A nanobody against the UPF0122 protein GX001_03695

The surface that the binder covered was largely helical, with tyrosines and leucines set among basic and acidic side chains. It belonged to the UPF0122 protein GX001_03695 of an Acholeplasmataceae bacterium, and the binder was a nanobody. Nothing here was measured: the structures and the effects on binding were computed, and are at best plausible estimates.

Target sequence: MLRKLEKYNNLFDVYQKLLTEKQSNYFKMYYQKDYSLQEIADYYHVSRNAVYDQLKKTIAKLSDLEEKLKIVFKNEYRWHQYQRYLETKDEKYLKKMIEMEDENGI

Starting nanobody: QVQLVESGGGLVQPGGSLRLSCAASGITIYANTMGWYRQAPGKQRELVARSPSDFTTEYADSVKGRFTISRDNDKSTVYLQMNSLKPEDTAVYYCNIEYWDLPYEGDVESWGQGTQVTVSS

In silico complex, binder last:
């Protein structure tokens, strides 16, 4: 389902290496492969509540990482500024992309 | 449990400005659809502004160019900046979140209690 799949996949794509194998597998099954909580529970021989608790913790961890690191936000910001540049040819949008990188201290 | 708390309403003169805030708890607003709706006495609740993501916005025609929805994901807060207010903007303003409720496994909406905006002549 689009709403279920869309909103957390961007976080997962960036931060999945910081998750345990169990967290990653449950996330993929639920948000990418569209399994229900009960189907995942049956597959791993655990309770539905155990799957729910693990997914809840995983989403919280991904959200905390993004709150602190903002990698997904910064990538989307740069993408939008570039699209605005392509539409307008106004160099201020390229400058906005450069200013975002300077503020990162990378 | 998801809770939304609106603030910033009040009495303002025509042409004035107000900034509404909606603080969310129990859920992140990241990538969730946030919205502002309003209901005047005797009328149906109507969309004012909607933000499906950090970079997409949608406005009712009656408020385009005057109102701006924005968000601060770090504070779990969505804002409605209202400029050039008119008497017809008088209403109770409600914050709304549309999200996937994990234990229910379905799309749900949650609403705040509302904040009154009155534009007096």
């Amino acid at each position: 389902m689009l709403r279920k799949l869309e909103k957390y996949n961007n976080l997962f794509d960036v931060y999945q290496k910081l998750l345990t194998e169990k967290q990653s597998n449950y996330f993929k099954m639920y948000y990418q492969k569209d399994y229900s909580l009960q189907e995942i529970a049956d597959y791993y021989h655990v309770s539905r509540n155990a799957v729910y608790d693990q997914l809840k913790k995983t989403i919280a961890k991904l959200s905390d990482l993004e709150e602190k690191l903002k990698i997904v936000f910064k990538n989307e910001y740069r993408w939008h500024q570039y699209q605005r540049y392509l539409e307008t040819k106004d160099e201020k949008y390229l400058k906005k992309m450069i200013e975002m990188e300077d503020e990162n201290g990378i | 449990q998801v809770q939304l708390v609106e603030s910033g309403g009040g009495l303002v003169q025509p042409g004035g400005s107000l900034r509404l805030s909606c603080a969310a708890s129990g859920i992140t607003i990241y990538a969730n659809t946030m919205g502002w709706y309003r209901q005047a006495p005797g009328k149906q609740r109507e969309l004012v502004a909607r933000s499906p993501s950090d970079f997409t916005t949608e406005y009712a025609d009656s408020v385009k160019g005057r109102f701006t929805i924005s968000r601060d994901n770090d504070k779990s807060t969505v804002y409605l900046q209202m400029n050039s207010l008119k008497p017809e903007d008088t209403a109770v303003y409600y914050c709304n979140i549309e999200y996937w409720d994990l234990p229910y496994e379905g799309d749900v909406e949650s609403w705040g209690q509302g904040t009154q905006v009155t534009v007096s002549s």

Residues are numbered sequentially along each chain, without an antibody numbering scheme. All changes were in the nanobody's binding loops, CDR1 to CDR3, and each design was built on and compared with the best design so far.

1. Glu98Val and Trp100Tyr were made in CDR3. Glu98 had formed a salt bridge with target Arg3, while Trp100 had lain against target Met1 and Lys4 and hydrogen-bonded to target Tyr30. The design ranked far lower, with no reliable binding geometry. Valine cannot pair with arginine and tyrosine has a smaller ring system, so either change may have been costly.

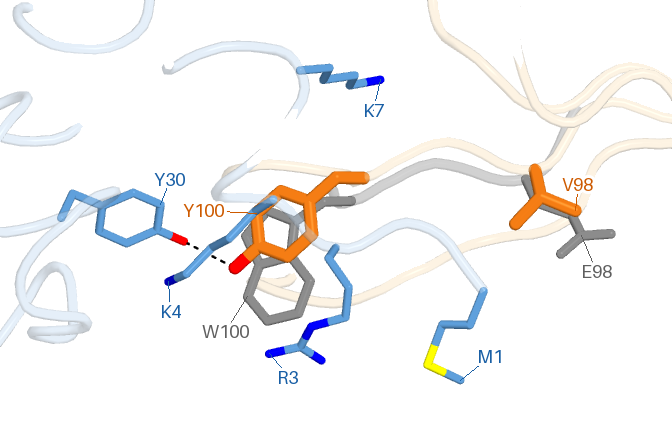
Trp100Tyr and Glu98Val near target Arg3, Lys4 and Tyr30, with old side chains gray, new ones orange and target residues blue. The close-ups each come from a single predicted structure, whose polar contacts are dashed; the text follows the consensus of the predictions, so the two can differ.

2. Phe55Ser in CDR2 was paired with Glu98Trp. Phe55 had nestled among target Phe73, Glu76, Tyr77 and His80, and Glu98 had bridged to target Arg3. This was a much poorer predicted binder, and its placement was uncertain. Serine presumably left the aromatic patch uncovered, though the salt bridge was removed too.

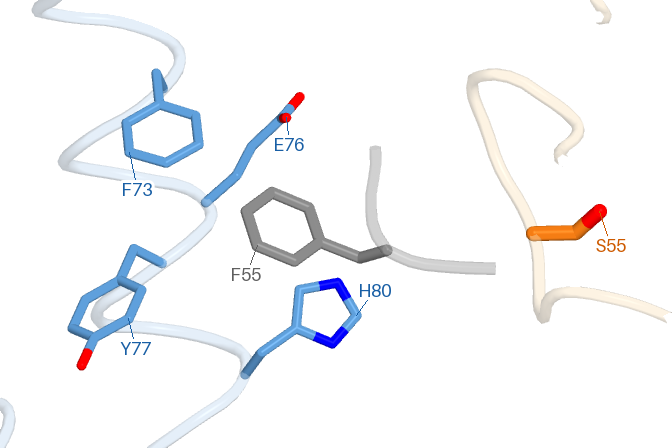
Phe55Ser, laid onto the earlier pose, beside target Phe73, Glu76, Tyr77 and His80.

3. Tyr30Arg, Phe55Tyr, Trp100Phe and Leu102Ile spanned all three loops. The binder's Tyr30 had touched target Leu11, Phe55 the aromatic patch, and Trp100 target Met1, Lys4 and Tyr30. Leu102 had sat against target Tyr30, Tyr52, Leu55 and Lys56. The combination was computed to be strongly unfavorable, and no dependable complex emerged. Phenylalanine lacks tryptophan's hydrogen-bond donor, but that was only one possible cause.

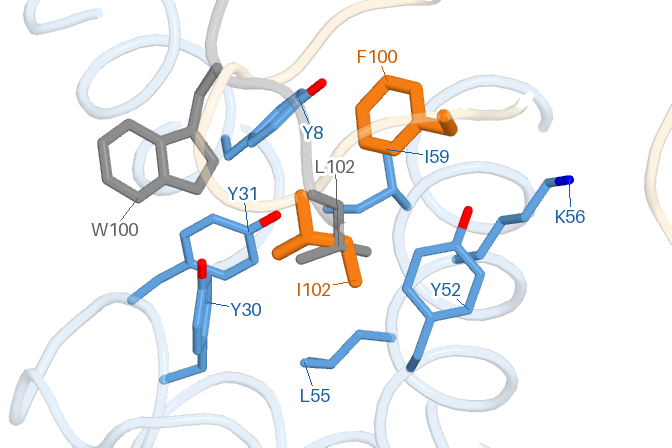
Leu102Ile and Trp100Phe with target Tyr30, Tyr52, Leu55 and Lys56.

4. Thr28Val, Tyr99Arg, Trp100Asn and Pro103Ile came next. Thr28 had grazed target Tyr8 and Ser63, and Tyr99 target Arg3. Trp100 had reached from target Lys4 to Tyr30, and Pro103 had rested on target Tyr52, with a backbone hydrogen bond to target Arg48. The design ranked far lower and could not be placed with confidence. Losing the indole, or adding positive charge near target Arg3, might have been responsible.

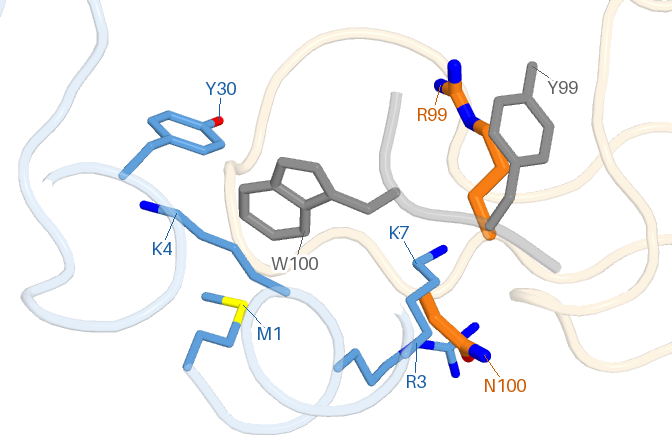
Trp100Asn and Tyr99Arg, laid onto the earlier pose, near target Arg3, Lys4 and Tyr30.

5. Thr28Phe in CDR1 accompanied Pro103Ala in CDR3. Thr28 had only skimmed the target, whereas Pro103 had engaged target Arg48 and Tyr52. The pair was predicted to stabilize the complex and was carried forward. Phe28 covered target Ser63, Glu66 and Glu67, Ala103 kept the proline's contacts, and binder Tyr30 gained a hydrogen bond to target Glu76. The added packing may have helped, although neither change was tested alone.

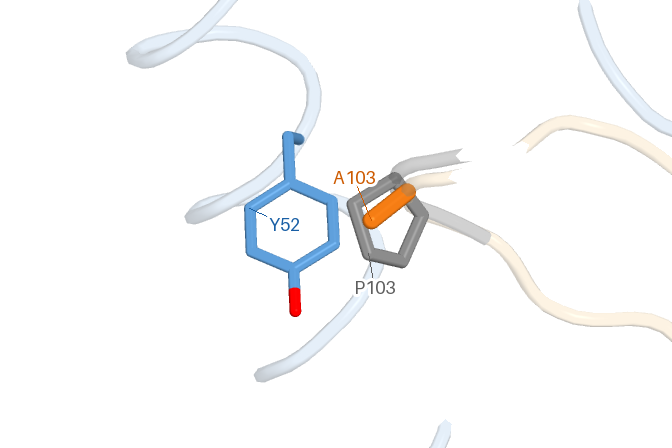
Pro103Ala beside target Tyr52.

6. Glu105Leu and Asp107Arg replaced acidic residues in CDR3. Glu105 had formed a salt bridge with target Arg48 and hydrogen bonds to target Tyr30 and the backbone of target Leu37. Asp107 by then had no stable contact. Together they were computed to be highly unfavorable, leaving the binder's position unresolved. Leucine can make none of the carboxylate's bonds, and the new arginine may have been repelled by the target's basic N-terminus.

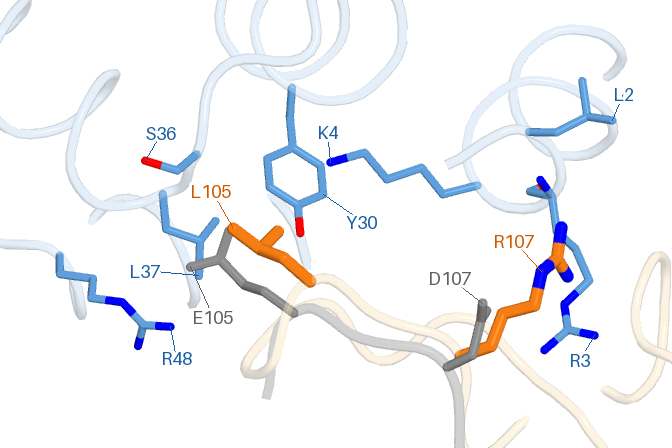
Glu105Leu and Asp107Arg, laid onto the earlier pose, with target Arg3, Tyr30, Leu37 and Arg48.

7. Phe28Ser and Tyr30Ser shortened side chains in CDR1. Phe28 had covered target Ser63, Glu66 and Glu67, and binder Tyr30 had contacted target Lys7, Leu11 and Glu76. A poorer predicted binder resulted. Ser28 made no lasting contact, and Ser30 kept only the backbone hydrogen bond to target Lys7. The serines were probably too small and polar to replace the lost packing.

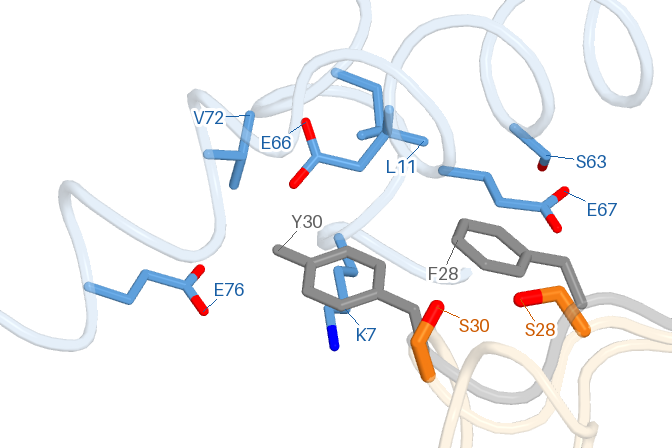
Tyr30Ser and Phe28Ser near target Lys7, Leu11, Ser63, Glu67 and Glu76.

8. Asp54Glu in CDR2 was combined with Leu102Phe. Asp54 had touched target Phe73, close to the like charge of target Glu76, and Leu102 had occupied the site between target Tyr30, Tyr52, Leu55 and Lys56. The design ranked much lower, without a trustworthy pose. Glutamate retained the negative charge, and the phenyl ring may have been too bulky for the leucine's site.

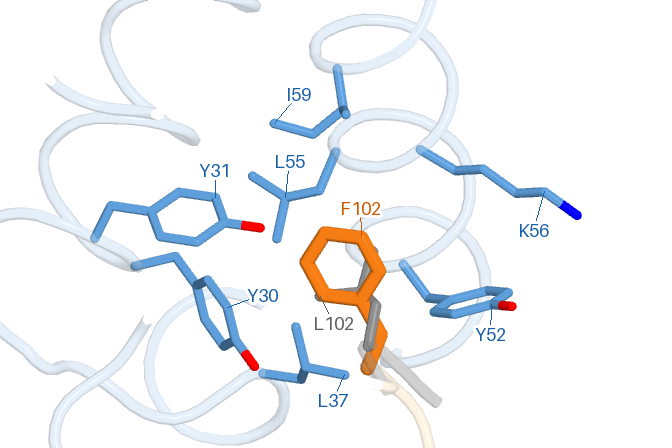
Leu102Phe among target Tyr30, Tyr52, Leu55 and Lys56.

9. Pro52Asp, Phe55Val, Glu105Lys and Asp107Gln altered CDR2 and CDR3. The backbone of Pro52 had hydrogen-bonded to target Lys7, Phe55 had covered the aromatic patch, Glu105 had bridged to target Arg48, and Asp107 had lacked a steady partner. The set was predicted to destabilize the complex greatly. Asp52 formed salt bridges with target Arg3 and Lys7, and Lys105 with target Asp34, while Gln107 brushed target Leu2 and Lys4. Val55 lost contact, and framework Asp74 parted from target Lys70. The new ion pairs apparently could not make up for the lost interactions.

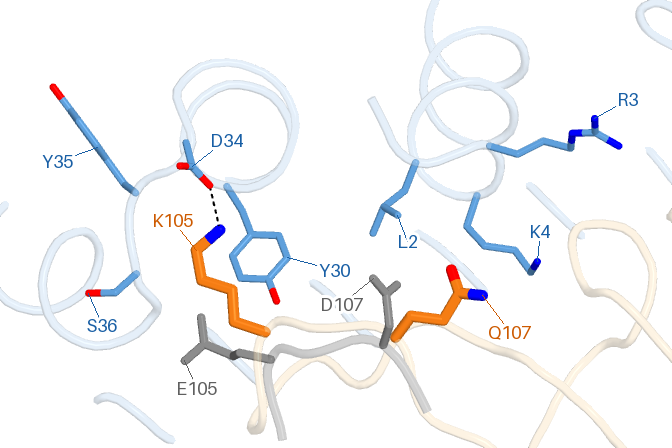
Glu105Lys and Asp107Gln with target Lys4, Tyr30, Asp34 and Ser36.

10. Tyr99Asp and Leu102Tyr both lay in CDR3. Tyr99 had no persistent contact, whereas Leu102 had packed between target Tyr30 and Tyr52. This was a far poorer predicted binder, with no well-defined complex. A ring at position 102 again seemed a poor fit, although Tyr99 might have supported the loop itself.

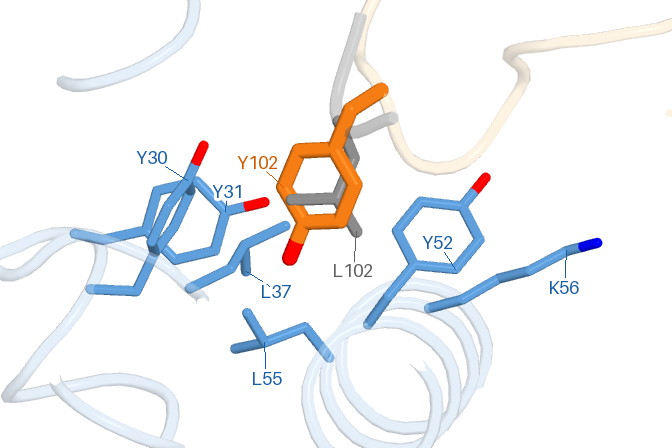
Leu102Tyr among target Tyr30, Tyr52, Leu55 and Lys56.

11. Phe28Thr restored the original threonine, alongside Leu102Ile. Phe28 had lain on target Ser63, Glu66 and Glu67, and Leu102 on target Tyr30, Tyr52, Leu55 and Lys56. The ranking was essentially unchanged, and neither change was kept. Thr28 touched target Tyr8, while Ile102 exchanged target Lys56 for Leu37 and gained a backbone hydrogen bond to target Tyr30. Isoleucine therefore seemed acceptable here, and Phe28 not essential, though opposing effects could have cancelled.

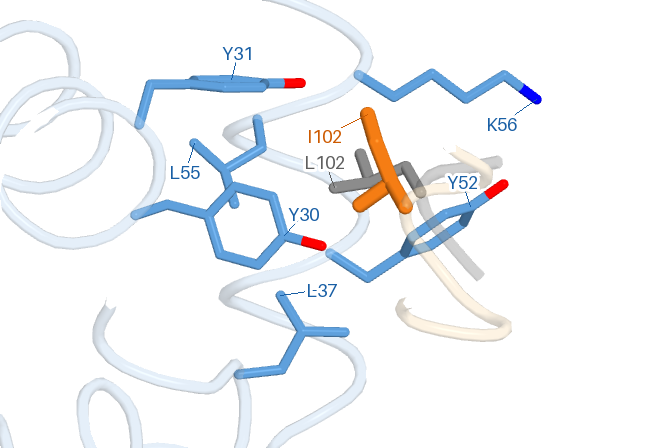
Leu102Ile among target Tyr30, Leu37, Tyr52 and Leu55.

12. Phe55Thr was made with Ala103Ser. Phe55 had contacted target Phe73, Glu76, Tyr77 and His80, and Ala103 target Arg48 and Tyr52. The changes were computed to be very unfavorable, and the binding mode became uncertain. Serine could in principle keep the backbone hydrogen bond, so the missing ring was the likelier cause.

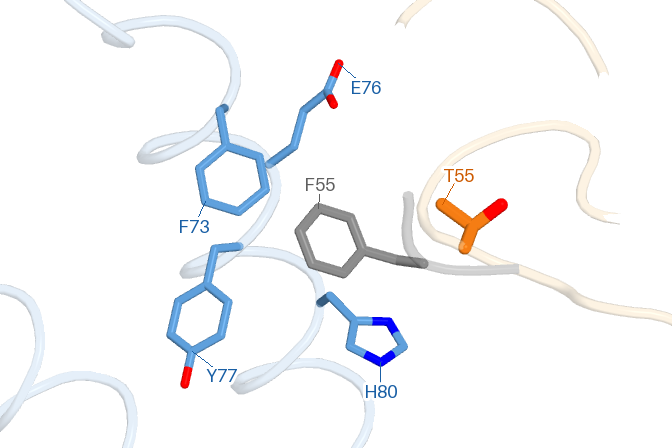
Phe55Thr, laid onto the earlier pose, beside target Phe73, Glu76, Tyr77 and His80.

13. Tyr30Ile in CDR1 was joined by Asp54Tyr in CDR2. Binder Tyr30 had touched target Leu11 and hydrogen-bonded to target Lys7 and Glu76, and Asp54 had sat on target Phe73 near that same glutamate. The design ranked higher and became the best design so far. Ile30 packed against target Leu11, Glu66 and Glu67. Tyr54 lay on target Val72 and Phe73 and hydrogen-bonded to target Glu66, while binder Ala31 and Asn32 bonded to target Lys7. Removing a charge repulsion and extending the nonpolar contact plausibly both contributed.

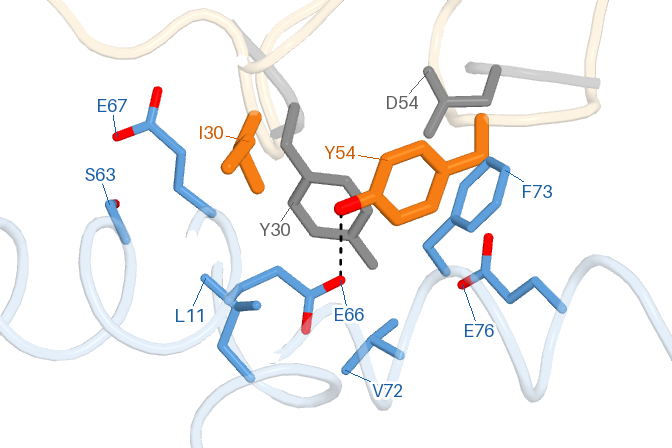
Tyr30Ile and Asp54Tyr with target Leu11, Glu66, Val72, Phe73 and Glu76.

14. Ala31Gly in CDR1 came with Gly106Arg in CDR3. Ala31 had touched target Tyr8 and made a backbone hydrogen bond to target Lys7, while Gly106 had no regular partner. The pair was predicted to destabilize the complex severely, and no credible pose was found. The earlier contacts offered little explanation for so large an effect.

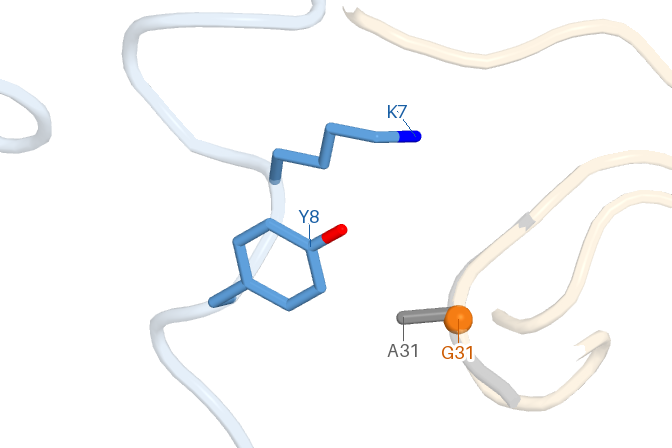
Ala31Gly, laid onto the earlier pose, next to target Lys7 and Tyr8.

15. Ala31Phe was tried with Tyr54His. Ala31 had adjoined target Lys7 and Tyr8, and Tyr54 had engaged target Glu66, Val72 and Phe73. This design ranked lower. Phe31 reached target Tyr8, Leu11 and Ser63, but Ile30 lost target Leu11 and Glu66, and His54 retained only target Phe73. The new ring may have displaced its neighbor, and histidine was perhaps too short to reach target Glu66.

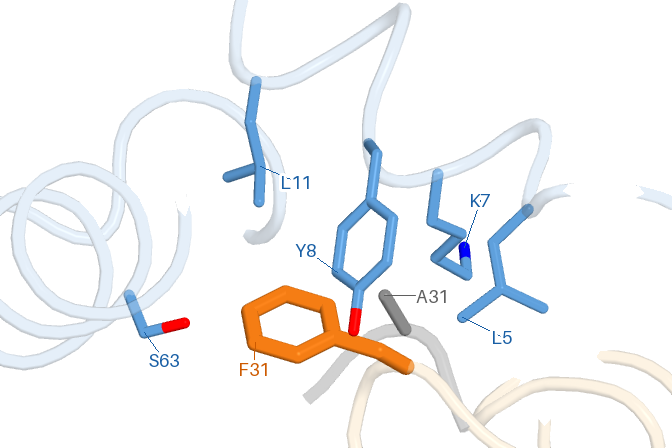
Ala31Phe near target Lys7, Tyr8, Leu11 and Ser63.

16. Ile29Leu, Ala31Gly, Gly106Arg and Asp107Glu were made together. Ile29 and Gly106 had no steady contacts, Ala31 had adjoined target Lys7 and Tyr8, and Asp107 had come to rest on target Arg3. The result was a better predicted binder, and all four changes were kept. Gly31 preserved the backbone bond to target Lys7, Glu107 stayed on target Arg3, and Leu29 and Arg106 made no consistent contact. Elsewhere, Ala103 regained its bond to target Arg48 and Glu105 its packing on target Tyr30. Comparison with design 14 suggested that Leu29, Glu107 or both had offset the other changes, but the contacts did not show how.

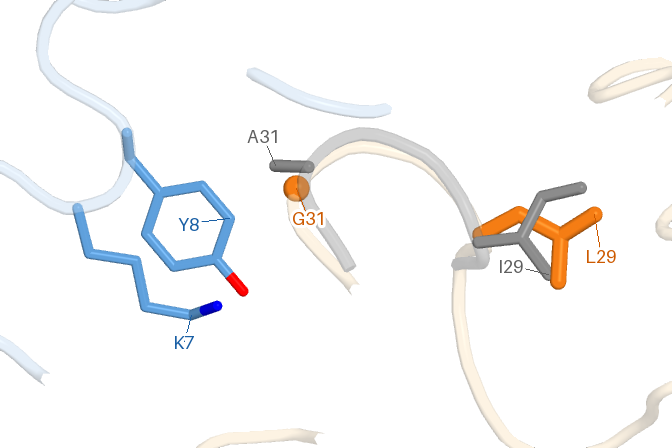
Ala31Gly and Ile29Leu near target Lys7 and Tyr8.

Design 16 was the best overall. It ranked far higher than the starting nanobody, and its interface was predicted with confidence. It carried Thr28Phe, Ile29Leu, Tyr30Ile, Ala31Gly, Asp54Tyr, Pro103Ala, Gly106Arg and Asp107Glu.

Final nanobody: QVQLVESGGGLVQPGGSLRLSCAASGIFLIGNTMGWYRQAPGKQRELVARSPSYFTTEYADSVKGRFTISRDNDKSTVYLQMNSLKPEDTAVYYCNIEYWDLAYEREVESWGQGTQVTVSS

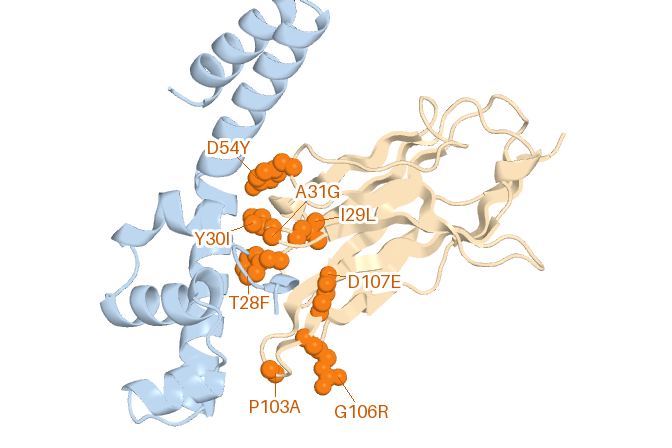
The final complex, with the target pale blue, the binder pale orange and side chains that differ from the start as orange spheres.

Because changes always came in groups, the preferences at single positions remain inferences. In CDR3, the predictions favored tryptophan at 100, lying along the target's basic N-terminus and hydrogen-bonded to target Tyr30. They favored leucine or isoleucine at 102 against target Tyr52 and Leu55, alanine at 103, and glutamate at 105 facing target Arg48. In CDR2, they favored phenylalanine at 55 on the patch around target Phe73 and Tyr77, and tyrosine at 54 reaching target Glu66. In CDR1, they favored nonpolar packing from 28 and 30, with a small residue at 31 whose backbone met target Lys7.

The predictions argued against small side chains at 55, rings at 102, an acid at 54, and replacing Trp100 or Glu105. Designs that replaced Glu98 also ranked far lower, although its salt bridge was absent from the final interface.